The target was a bacterial GIY-YIG nuclease family protein.

Target sequence: MRRHRYFVYILSNKYDTTLYIGFTNDLRRRLTEHREKLSEFSSKYRLTKLVYFEEHQYVLNARQRERTLKHWNREWKDKLVSDVNPDWRDLSDQIPLD

Starting binder sequence: DEEEEEREAEEDEEGLVDMLHFVLKLIFGELAKAGDKEALRDFYRKFMKVRRSLPAGRRSEDFKRLARRIERALQ

The predicted pose of the binder on its target:
Amino acid sequence: MRRHRYFVYILSNKYDTTLYIGFTNDLRRRLTEHREKLSEFSSKYRLTKLVYFEEHQYVLNARQRERTLKHWNREWKDKLVSDVNPDWRDLSDQIPLD
Amino acid sequence: DEEEEEREAEEDEEGLVDMLHFVLKLIFGELAKAGDKEALRDFYRKFMKVRRSLPAGRRSEDFKRLARRIERALQ
């Protein structure tokens, strides 16, 4: 039986001026891909700081959550992040091991 | 079971491509507004490098449209 883990996550650039909401089944690999593919661009556009993530067991729940978050205004996204990550730290070291 | 796994992998890959297109489109918008053609040529080279690194077939129309917009701006 295969394990199914899905993540809805928010990335920011270094300055927290741009947010991207995404979905993946492997958050560590996704962050490596972002880092690698954006390495030649200025730090303003390197969306590599993981400021929020949540895990889902079922893909449909994760996809719905992603769509919901993408439609939120910036203030709502800011509150979501700040409630669990008030210092807006990179949470990469907190991703669950599998 | 294997078909479901392949489908999940395709959906996950689409997420990476979506993020890259999002960022590249933002950069182009700023460079086009600034009007600096040397910066835009440098960006186009990097854009094409990223595009070549992506799996074939997925979201290629989004990248084709963006490429045409960049090329037009460089004219």
């Amino acid at each position: 039986m295969r394990r199914h883990r899905y993540f809805v996550y928010i990335l920011s650039n270094k300055y927290d001026t741009t947010l991207y909401i995404g979905f993946t089944n492997d958050l560590r690999r996704r962050l490596t891909e972002h880092r690698e593919k954006l390495s030649e661009f200025s730090s303003k556009y390197r969306l590599t700081k993981l400021v929020y993530f949540e895990e889902h067991q079922y893909v449909l729940n994760a996809r719905q959550r992603e769509r919901t978050l993408k439609h939120w205004n910036r203030e709502w996204k800011d509150k979501l992040v700040s409630d669990v990550n008030p210092d807006w730290r990179d949470l990469s070291d907190q991703i669950p091991l599998d | 079971d294997e078909e479901e796994e392949e489908r999940e992998a395709e959906e996950d890959e689409e997420g990476l491509v979506d993020m890259l297109h999002f960022v590249l489109k933002l950069i182009f918008g700023e460079l086009a507004k600034a009007g600096d053609k040397e910066a835009l040529r440098d960006f186009y080279r990097k854009f094409m490098k990223v595009r070549r690194s992506l799996p074939a077939g997925r979201r290629s129309e989004d990248f084709k449209r963006l490429a045409r917009r960049i090329e037009r701006a460089l004219q």

All structures and binding effects described here were predicted by computation, and none was measured.

## Mutant 1

The mutation p.Asp1Ile left the modelled interaction essentially unchanged, and the starting design remained the running best. Neither the acidic nor the hydrophobic side chain made a lasting target contact from the binder's N-terminal loop, which probably explained the tolerance.

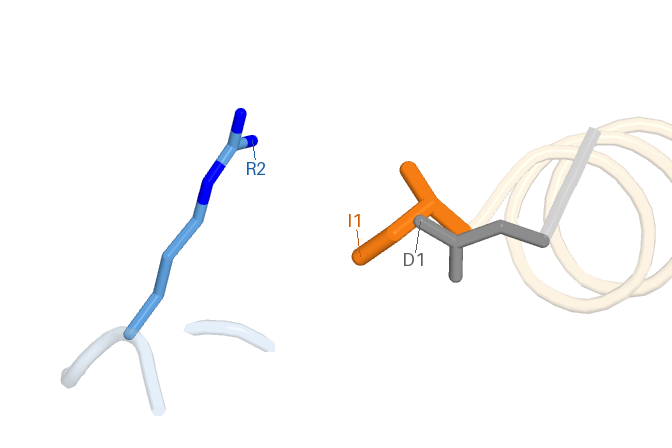
The site of p.Asp1Ile, with the old side chain in gray, the new one in orange and target Arg2 in blue. Each close-up shows one of several predicted models, with close polar atoms joined by dashes; the discussion ignores those that don't recur across predictions.

## Mutant 2

With p.Met19Val, the modelled interaction got weaker, and the mutation was dropped. Met19, in binder helix 1, had rested against target Tyr20, His34 and Leu38, with a backbone hydrogen bond to Tyr20. Valine still touched both rings but lost Leu38 and the hydrogen bond, suggesting that this short, branched side chain lacked the necessary reach.

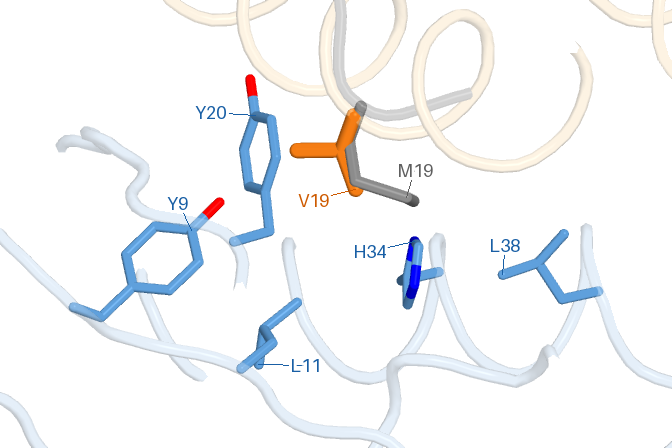
Binder p.Met19Val with target Tyr9, Leu11, Tyr20, His34 and Leu38.

## Mutant 3

Combining p.Asp1Glu + p.Leu16Phe weakened the modelled interaction, so neither was kept. Binder position 1 still had no steady partner. In helix 1, phenylalanine retained leucine's packing against target Arg30 and Glu33 and added His34 and Lys37. Meanwhile, binder Asp18 lost its bonds to target Tyr20 and Lys70, and binder Met19 left target Leu38. The bulky ring may have unsettled its neighbours, although it was not tested alone.

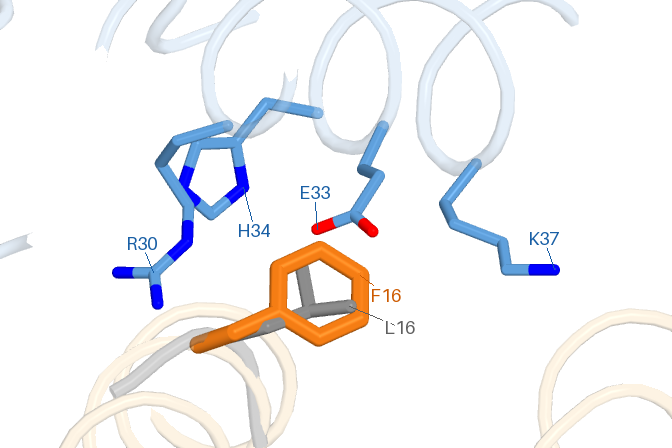
Binder p.Leu16Phe with target Arg30, Glu33, His34 and Lys37.

## Mutant 4

The modelled interaction held steady after p.Glu5Arg, and the running best stayed as it was. Neither residue engaged the target consistently from this early part of binder helix 1. Nearby, binder Glu8 stopped packing against target Tyr6, at no evident cost.

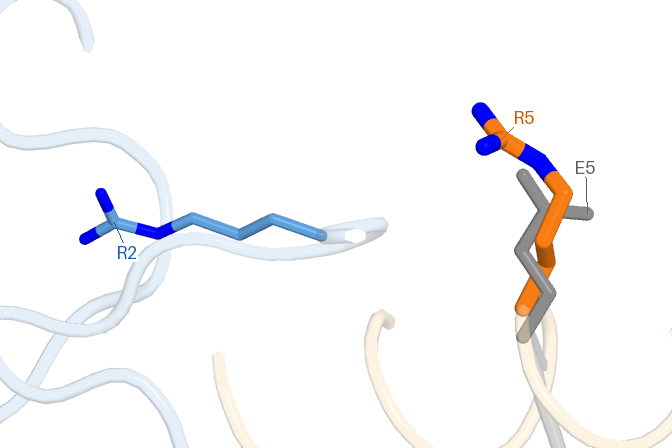
A close view of p.Glu5Arg with target Arg2.

## Mutant 5

Introducing p.Ile27Val made no appreciable difference to the modelled interaction, so isoleucine stayed. In binder helix 1, Ile27 had lain against the aromatic rings of target Phe41 and Tyr45. The smaller valine reached only Tyr45, while binder Met19 picked up a contact with target Leu47 that may have offset the loss.

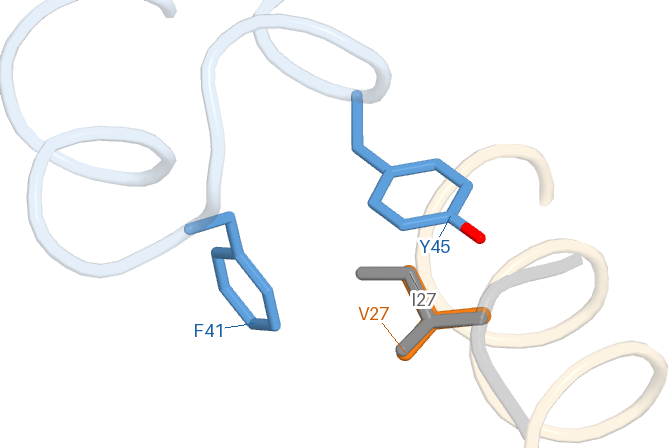
Binder p.Ile27Val with target Phe41 and Tyr45.

## Mutant 6

After p.Glu4Gln, the modelled interaction was about as strong as before, and the mutation was not carried forward. It removed a charge near the beginning of binder helix 1, where neither side chain had a persistent target partner.

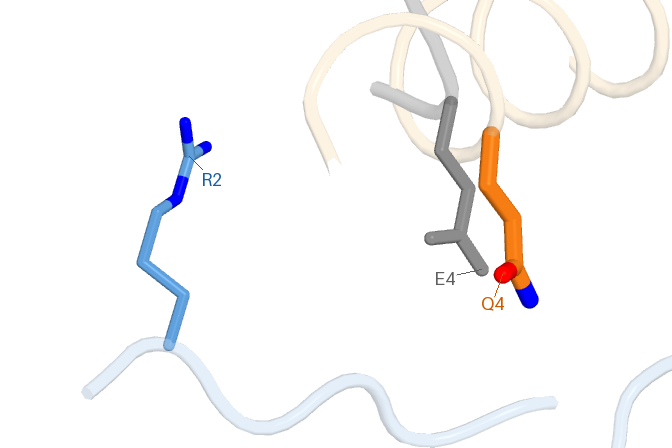
A close view of p.Glu4Gln with target Arg2.

## Mutant 7

The mutation p.Ile27Pro left the modelled interaction much the same and did not displace the running best. Like valine, proline kept target Tyr45 and lost Phe41. Binder Met19 and Leu26 gained packing against target Leu47 and Tyr45, respectively, while binder Asp18 lost its bonds to target Tyr20 and Lys70. Proline usually disturbs helices, but here the gains and losses seemed to balance.

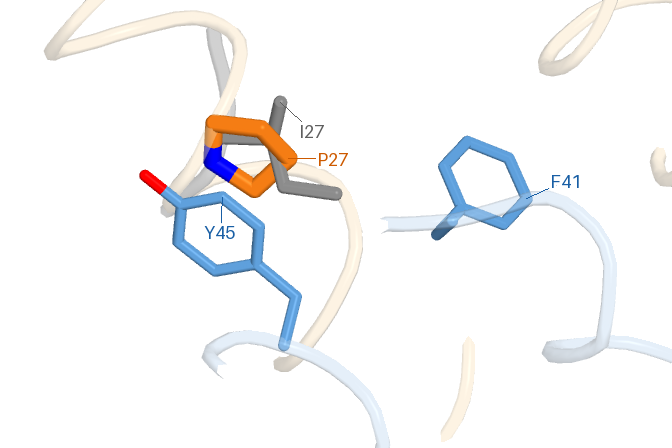
Binder p.Ile27Pro with target Phe41 and Tyr45.

## Mutant 8

With p.Asp12Glu + p.Glu30Asp, the modelled interaction got stronger, and this mutant became the running best. Both helix 1 positions kept their charge and their partners. Binder Glu12 packed against and hydrogen-bonded to target Thr24 and Asn25, and formed salt bridges with Arg29 and Arg30. Binder Asp30 retained a salt bridge to target Lys44, plus packing and a hydrogen bond with Tyr45.

The surrounding packing shifted. Binder Leu16 traded target Arg30 for Lys37, and binder Leu26 gained target Tyr45, while binder Glu8 and Leu20 lost their packing against target Tyr6 and Leu38, respectively. The altered side-chain lengths may have seated the helix better, but this mutant could not separate the two mutations.

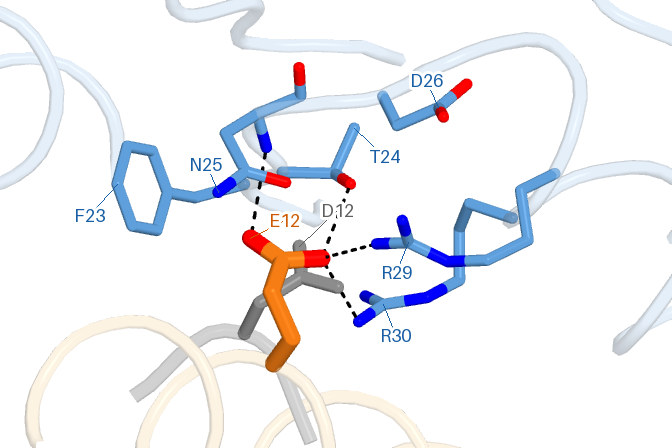
Binder p.Asp12Glu with target Phe23, Thr24, Asn25, Asp26, Arg29 and Arg30.

## Mutant 9

The reversion p.Asp30Glu made the modelled interaction weaker, so Asp30 stayed. Glutamate made the same kinds of contact with target Lys44 and Tyr45. Binder Leu16 lost target Lys37, while helix 2 gained contacts with target Glu40 and Phe41. These shifts did not clearly explain the result, but the single mutation pointed to a preference for the shorter acid.

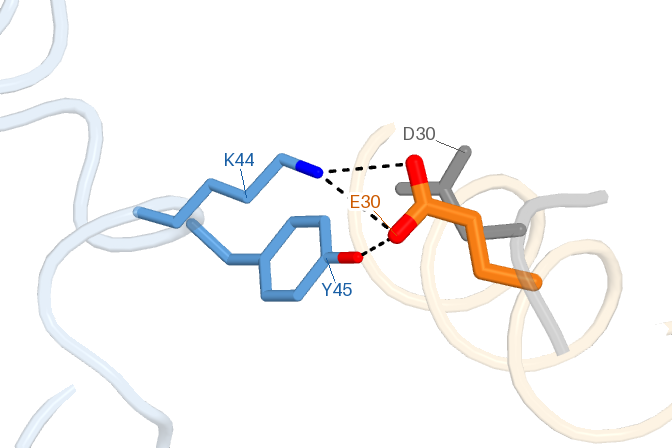
Binder p.Asp30Glu with target Lys44 and Tyr45.

## Mutant 10

After p.Phe22His, the modelled interaction became much weaker, and phenylalanine was retained. From binder helix 1, Phe22 had covered target Thr18, Tyr20 and Leu47. Histidine touched only Tyr20, and binder Leu26 also lost target Tyr45. The smaller, more polar ring probably suited this largely nonpolar surface poorly, and new helix 2 contacts with target Glu40 and Phe41 did not compensate.

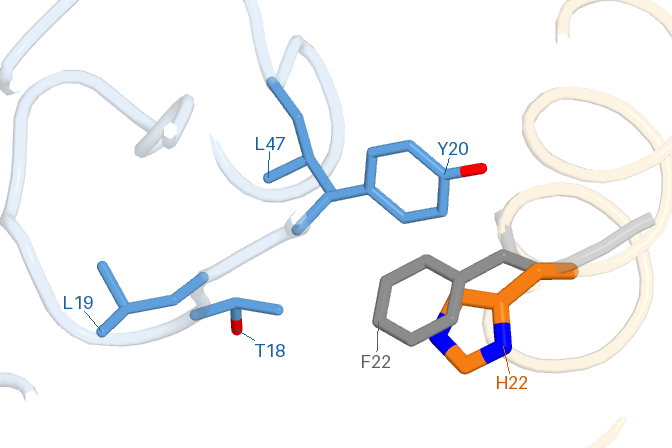
Binder p.Phe22His with target Thr18, Leu19, Tyr20 and Leu47.

## Mutant 11

The mutation p.Asp30Asn gave a weaker modelled interaction and was set aside. Asparagine preserved the packing and hydrogen bond with target Tyr45 but, being neutral, lost the salt bridge to Lys44. Since glutamate had kept that bridge and also fallen short, binder position 30 appeared to benefit from both a negative charge and a short side chain.

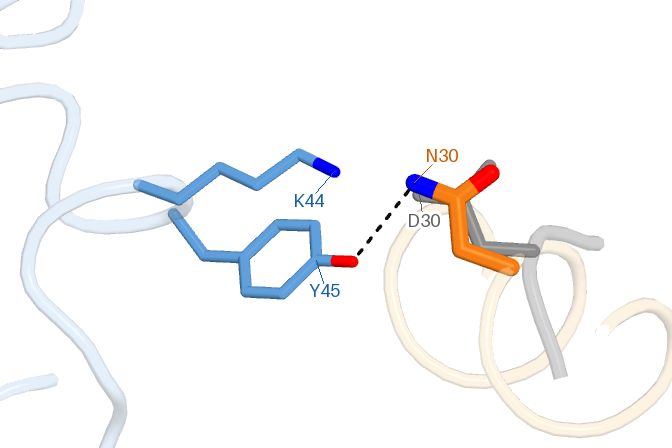
Binder p.Asp30Asn with target Lys44 and Tyr45.

## Mutant 12

Introducing p.Met19Glu strengthened the modelled interaction, and the mutation joined the running best. Like methionine, glutamate lay against target Tyr20 and His34. It gave up Leu38 but added hydrogen bonds to target Tyr9 and His34 and a salt bridge to Arg30. Among other shifts along helix 1, binder Leu20 regained target Leu38, and binder Val23 replaced Leu26 against target Tyr45. Glutamate probably offered the reach that valine had lacked, along with a carboxylate suited to the polar groups around this site.

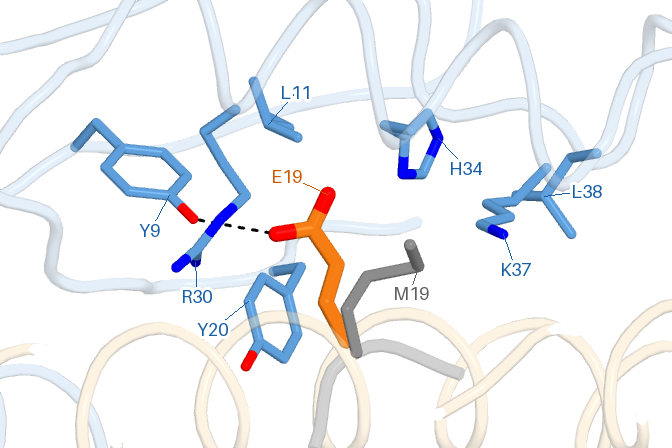
Binder p.Met19Glu with target residues including Tyr9, Tyr20, Arg30, His34 and Leu38.

## Mutant 13

Together, p.Leu16Ala + p.Asp18Leu weakened the modelled interaction, and both were discarded. In binder helix 1, Ala16 kept target Arg30 but no longer reached Glu33. Binder Leu18 merely grazed target Tyr20, whereas aspartate had hydrogen-bonded to it and paired with target Lys70. Contacts farther along the binder were both gained and lost. Reduced packing, lost polar bonds or both could have been responsible.

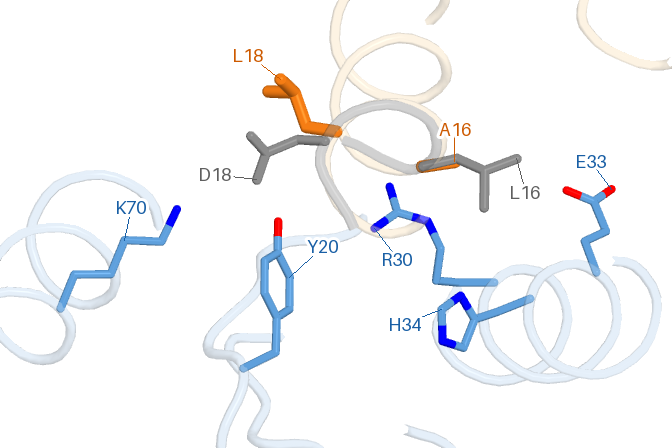
Binder p.Leu16Ala + p.Asp18Leu with target Tyr20, Arg30, Glu33, His34 and Lys70.

## Mutant 14

With p.Gly57Ala, the modelled interaction grew stronger, giving a new running best. Neither residue made a steady target contact from binder helix 3. Nearby binder Leu54 gained packing against target Lys37, while binder Glu8 lost its hydrogen bond to target Tyr6, and binder Asp18 its bonds to target Tyr20 and Lys70. Alanine favors helices more than glycine does and may have steadied the fold, but the contacts alone did not explain the gain.

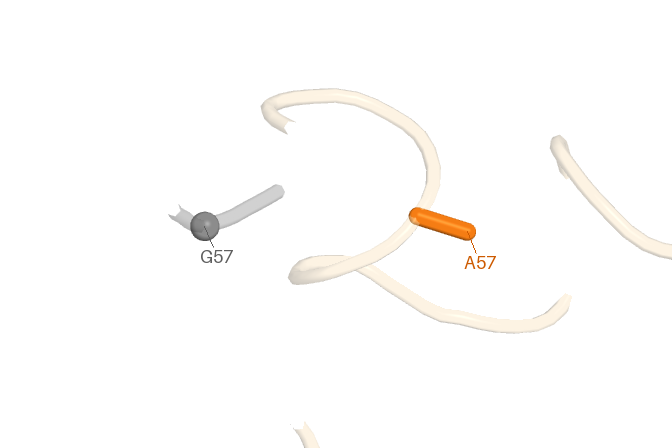
The site of p.Gly57Ala, with the previous binder superimposed on the new pose and no target residue near enough to draw.

## Mutant 15

The reversion p.Glu12Asp left the modelled interaction about the same, and Glu12 stayed. Aspartate reproduced the network with target Thr24, Asn25, Arg29 and Arg30, although it sat near the like charge of target Glu33. Either acid therefore served in this background, supporting the inference that p.Glu30Asp had supplied most of the gain in mutant 8.

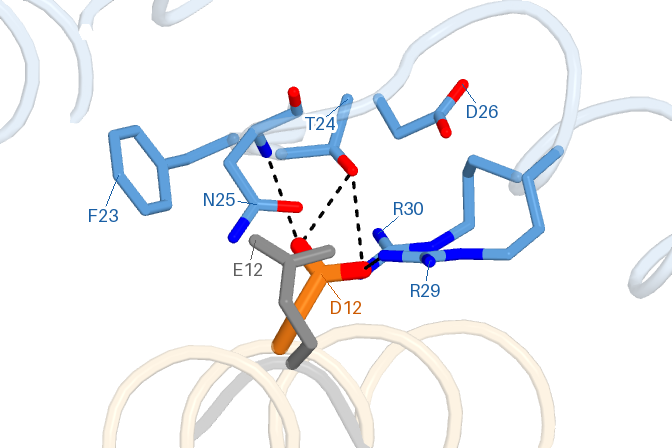
Binder p.Glu12Asp with target Phe23, Thr24, Asn25, Asp26, Arg29 and Arg30.

## Mutant 16

The mutation p.Leu20Ala made the modelled interaction far weaker and was rejected. Leu20, in binder helix 1, had pressed against Lys37 and Leu38 on a target helix, whereas alanine had no lasting contact. Binder Leu16 and Glu19 also lost their contacts with target Arg30, and binder Leu24 lost target Leu38. Leucine thus seemed to support its neighbours as well, and restored polar bonds from binder Asp18 and Ser53 did not make up for it.

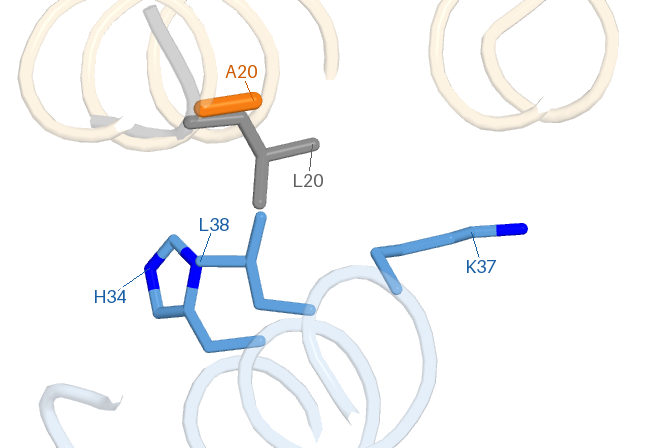
Binder p.Leu20Ala with target His34, Lys37 and Leu38.

## Mutant 17

After p.Val23Met, the modelled interaction was weaker, so valine stayed. From binder helix 1, Val23 had nestled among target Leu38, Tyr45 and Leu47. Methionine kept both leucines but exchanged Tyr45 for His34. A compact, branched side chain probably fitted this hydrophobic patch better than a long, flexible one.

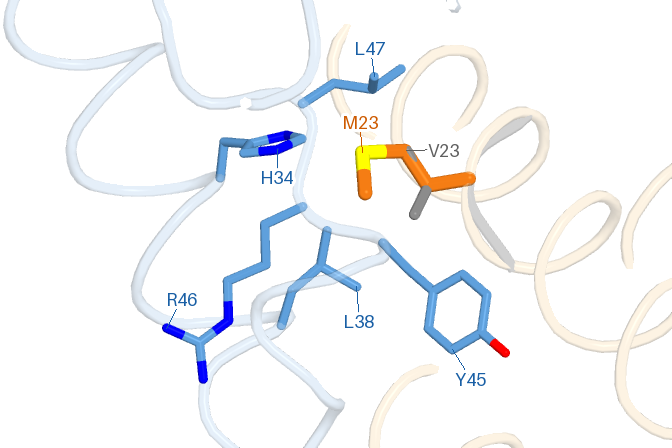
Binder p.Val23Met with target His34, Leu38, Tyr45, Arg46 and Leu47.

## Mutant 18

The pair p.Gly15Gln + p.Leu24Asn weakened the modelled interaction and was not adopted. In binder helix 1, Gly15 had only brushed target Tyr20 and Arg30, whereas glutamine packed against target Phe23. Binder Leu24 had rested on target Leu38 and Phe41, but asparagine scarcely reached Phe41, which also lost its contact with binder Val50. A polar amide on this hydrophobic surface was a plausible cause, though neither mutation was tested alone.

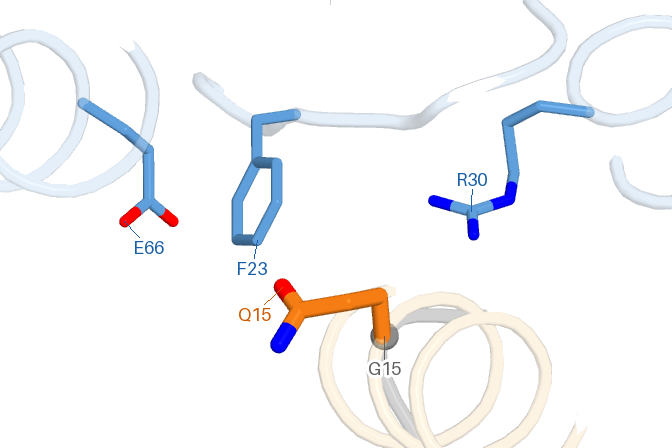
Binder p.Gly15Gln with target Phe23, Arg30 and Glu66.

## Final design

The overall best was mutant 14, carrying p.Asp12Glu + p.Met19Glu + p.Glu30Asp + p.Gly57Ala. Its modelled interaction was far stronger than that of the starting design, and its interface was predicted with confidence.

Final binder sequence: DEEEEEREAEEEEEGLVDELHFVLKLIFGDLAKAGDKEALRDFYRKFMKVRRSLPAARRSEDFKRLARRIERALQ

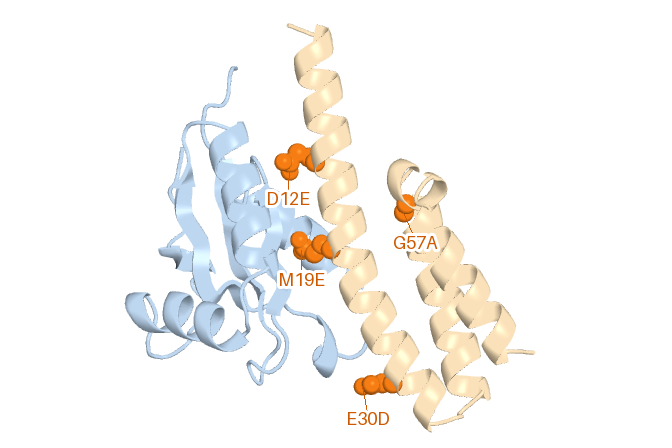
The whole final complex, with the target in pale blue, the binder in pale orange and the side chains that differ from the start as orange spheres.

## What the predictions favored

Binder helix 1 carried most of the interface, pairing an acidic stretch with a hydrophobic one. The predictions accepted either acid at binder position 12, facing target Arg29 and Arg30, and favored glutamate at 19, reaching target Tyr9, Arg30 and His34. Aspartate was preferred at binder position 30, beside target Tyr45, although its salt bridge to target Lys44 was absent from the final model.

In the hydrophobic stretch, the predictions depended most on binder Leu20, against target Lys37 and Leu38, and binder Phe22, against target Thr18, Tyr20 and Leu47. They also favored compact valine at binder position 23, while support for the leucines at 16 and 24 came only from paired mutations. Helix 2 added contacts with target Lys37, Glu40 and Phe41 but was never mutated. Alanine was preferred to glycine at binder position 57, and positions 1, 4, 5 and 27 tolerated the single mutations tried.

The binder changes to avoid, according to the predictions, were valine at 19, methionine at 23, a longer or neutral side chain at 30 and, above all, trimming Leu20 to alanine or replacing Phe22 with the more polar histidine.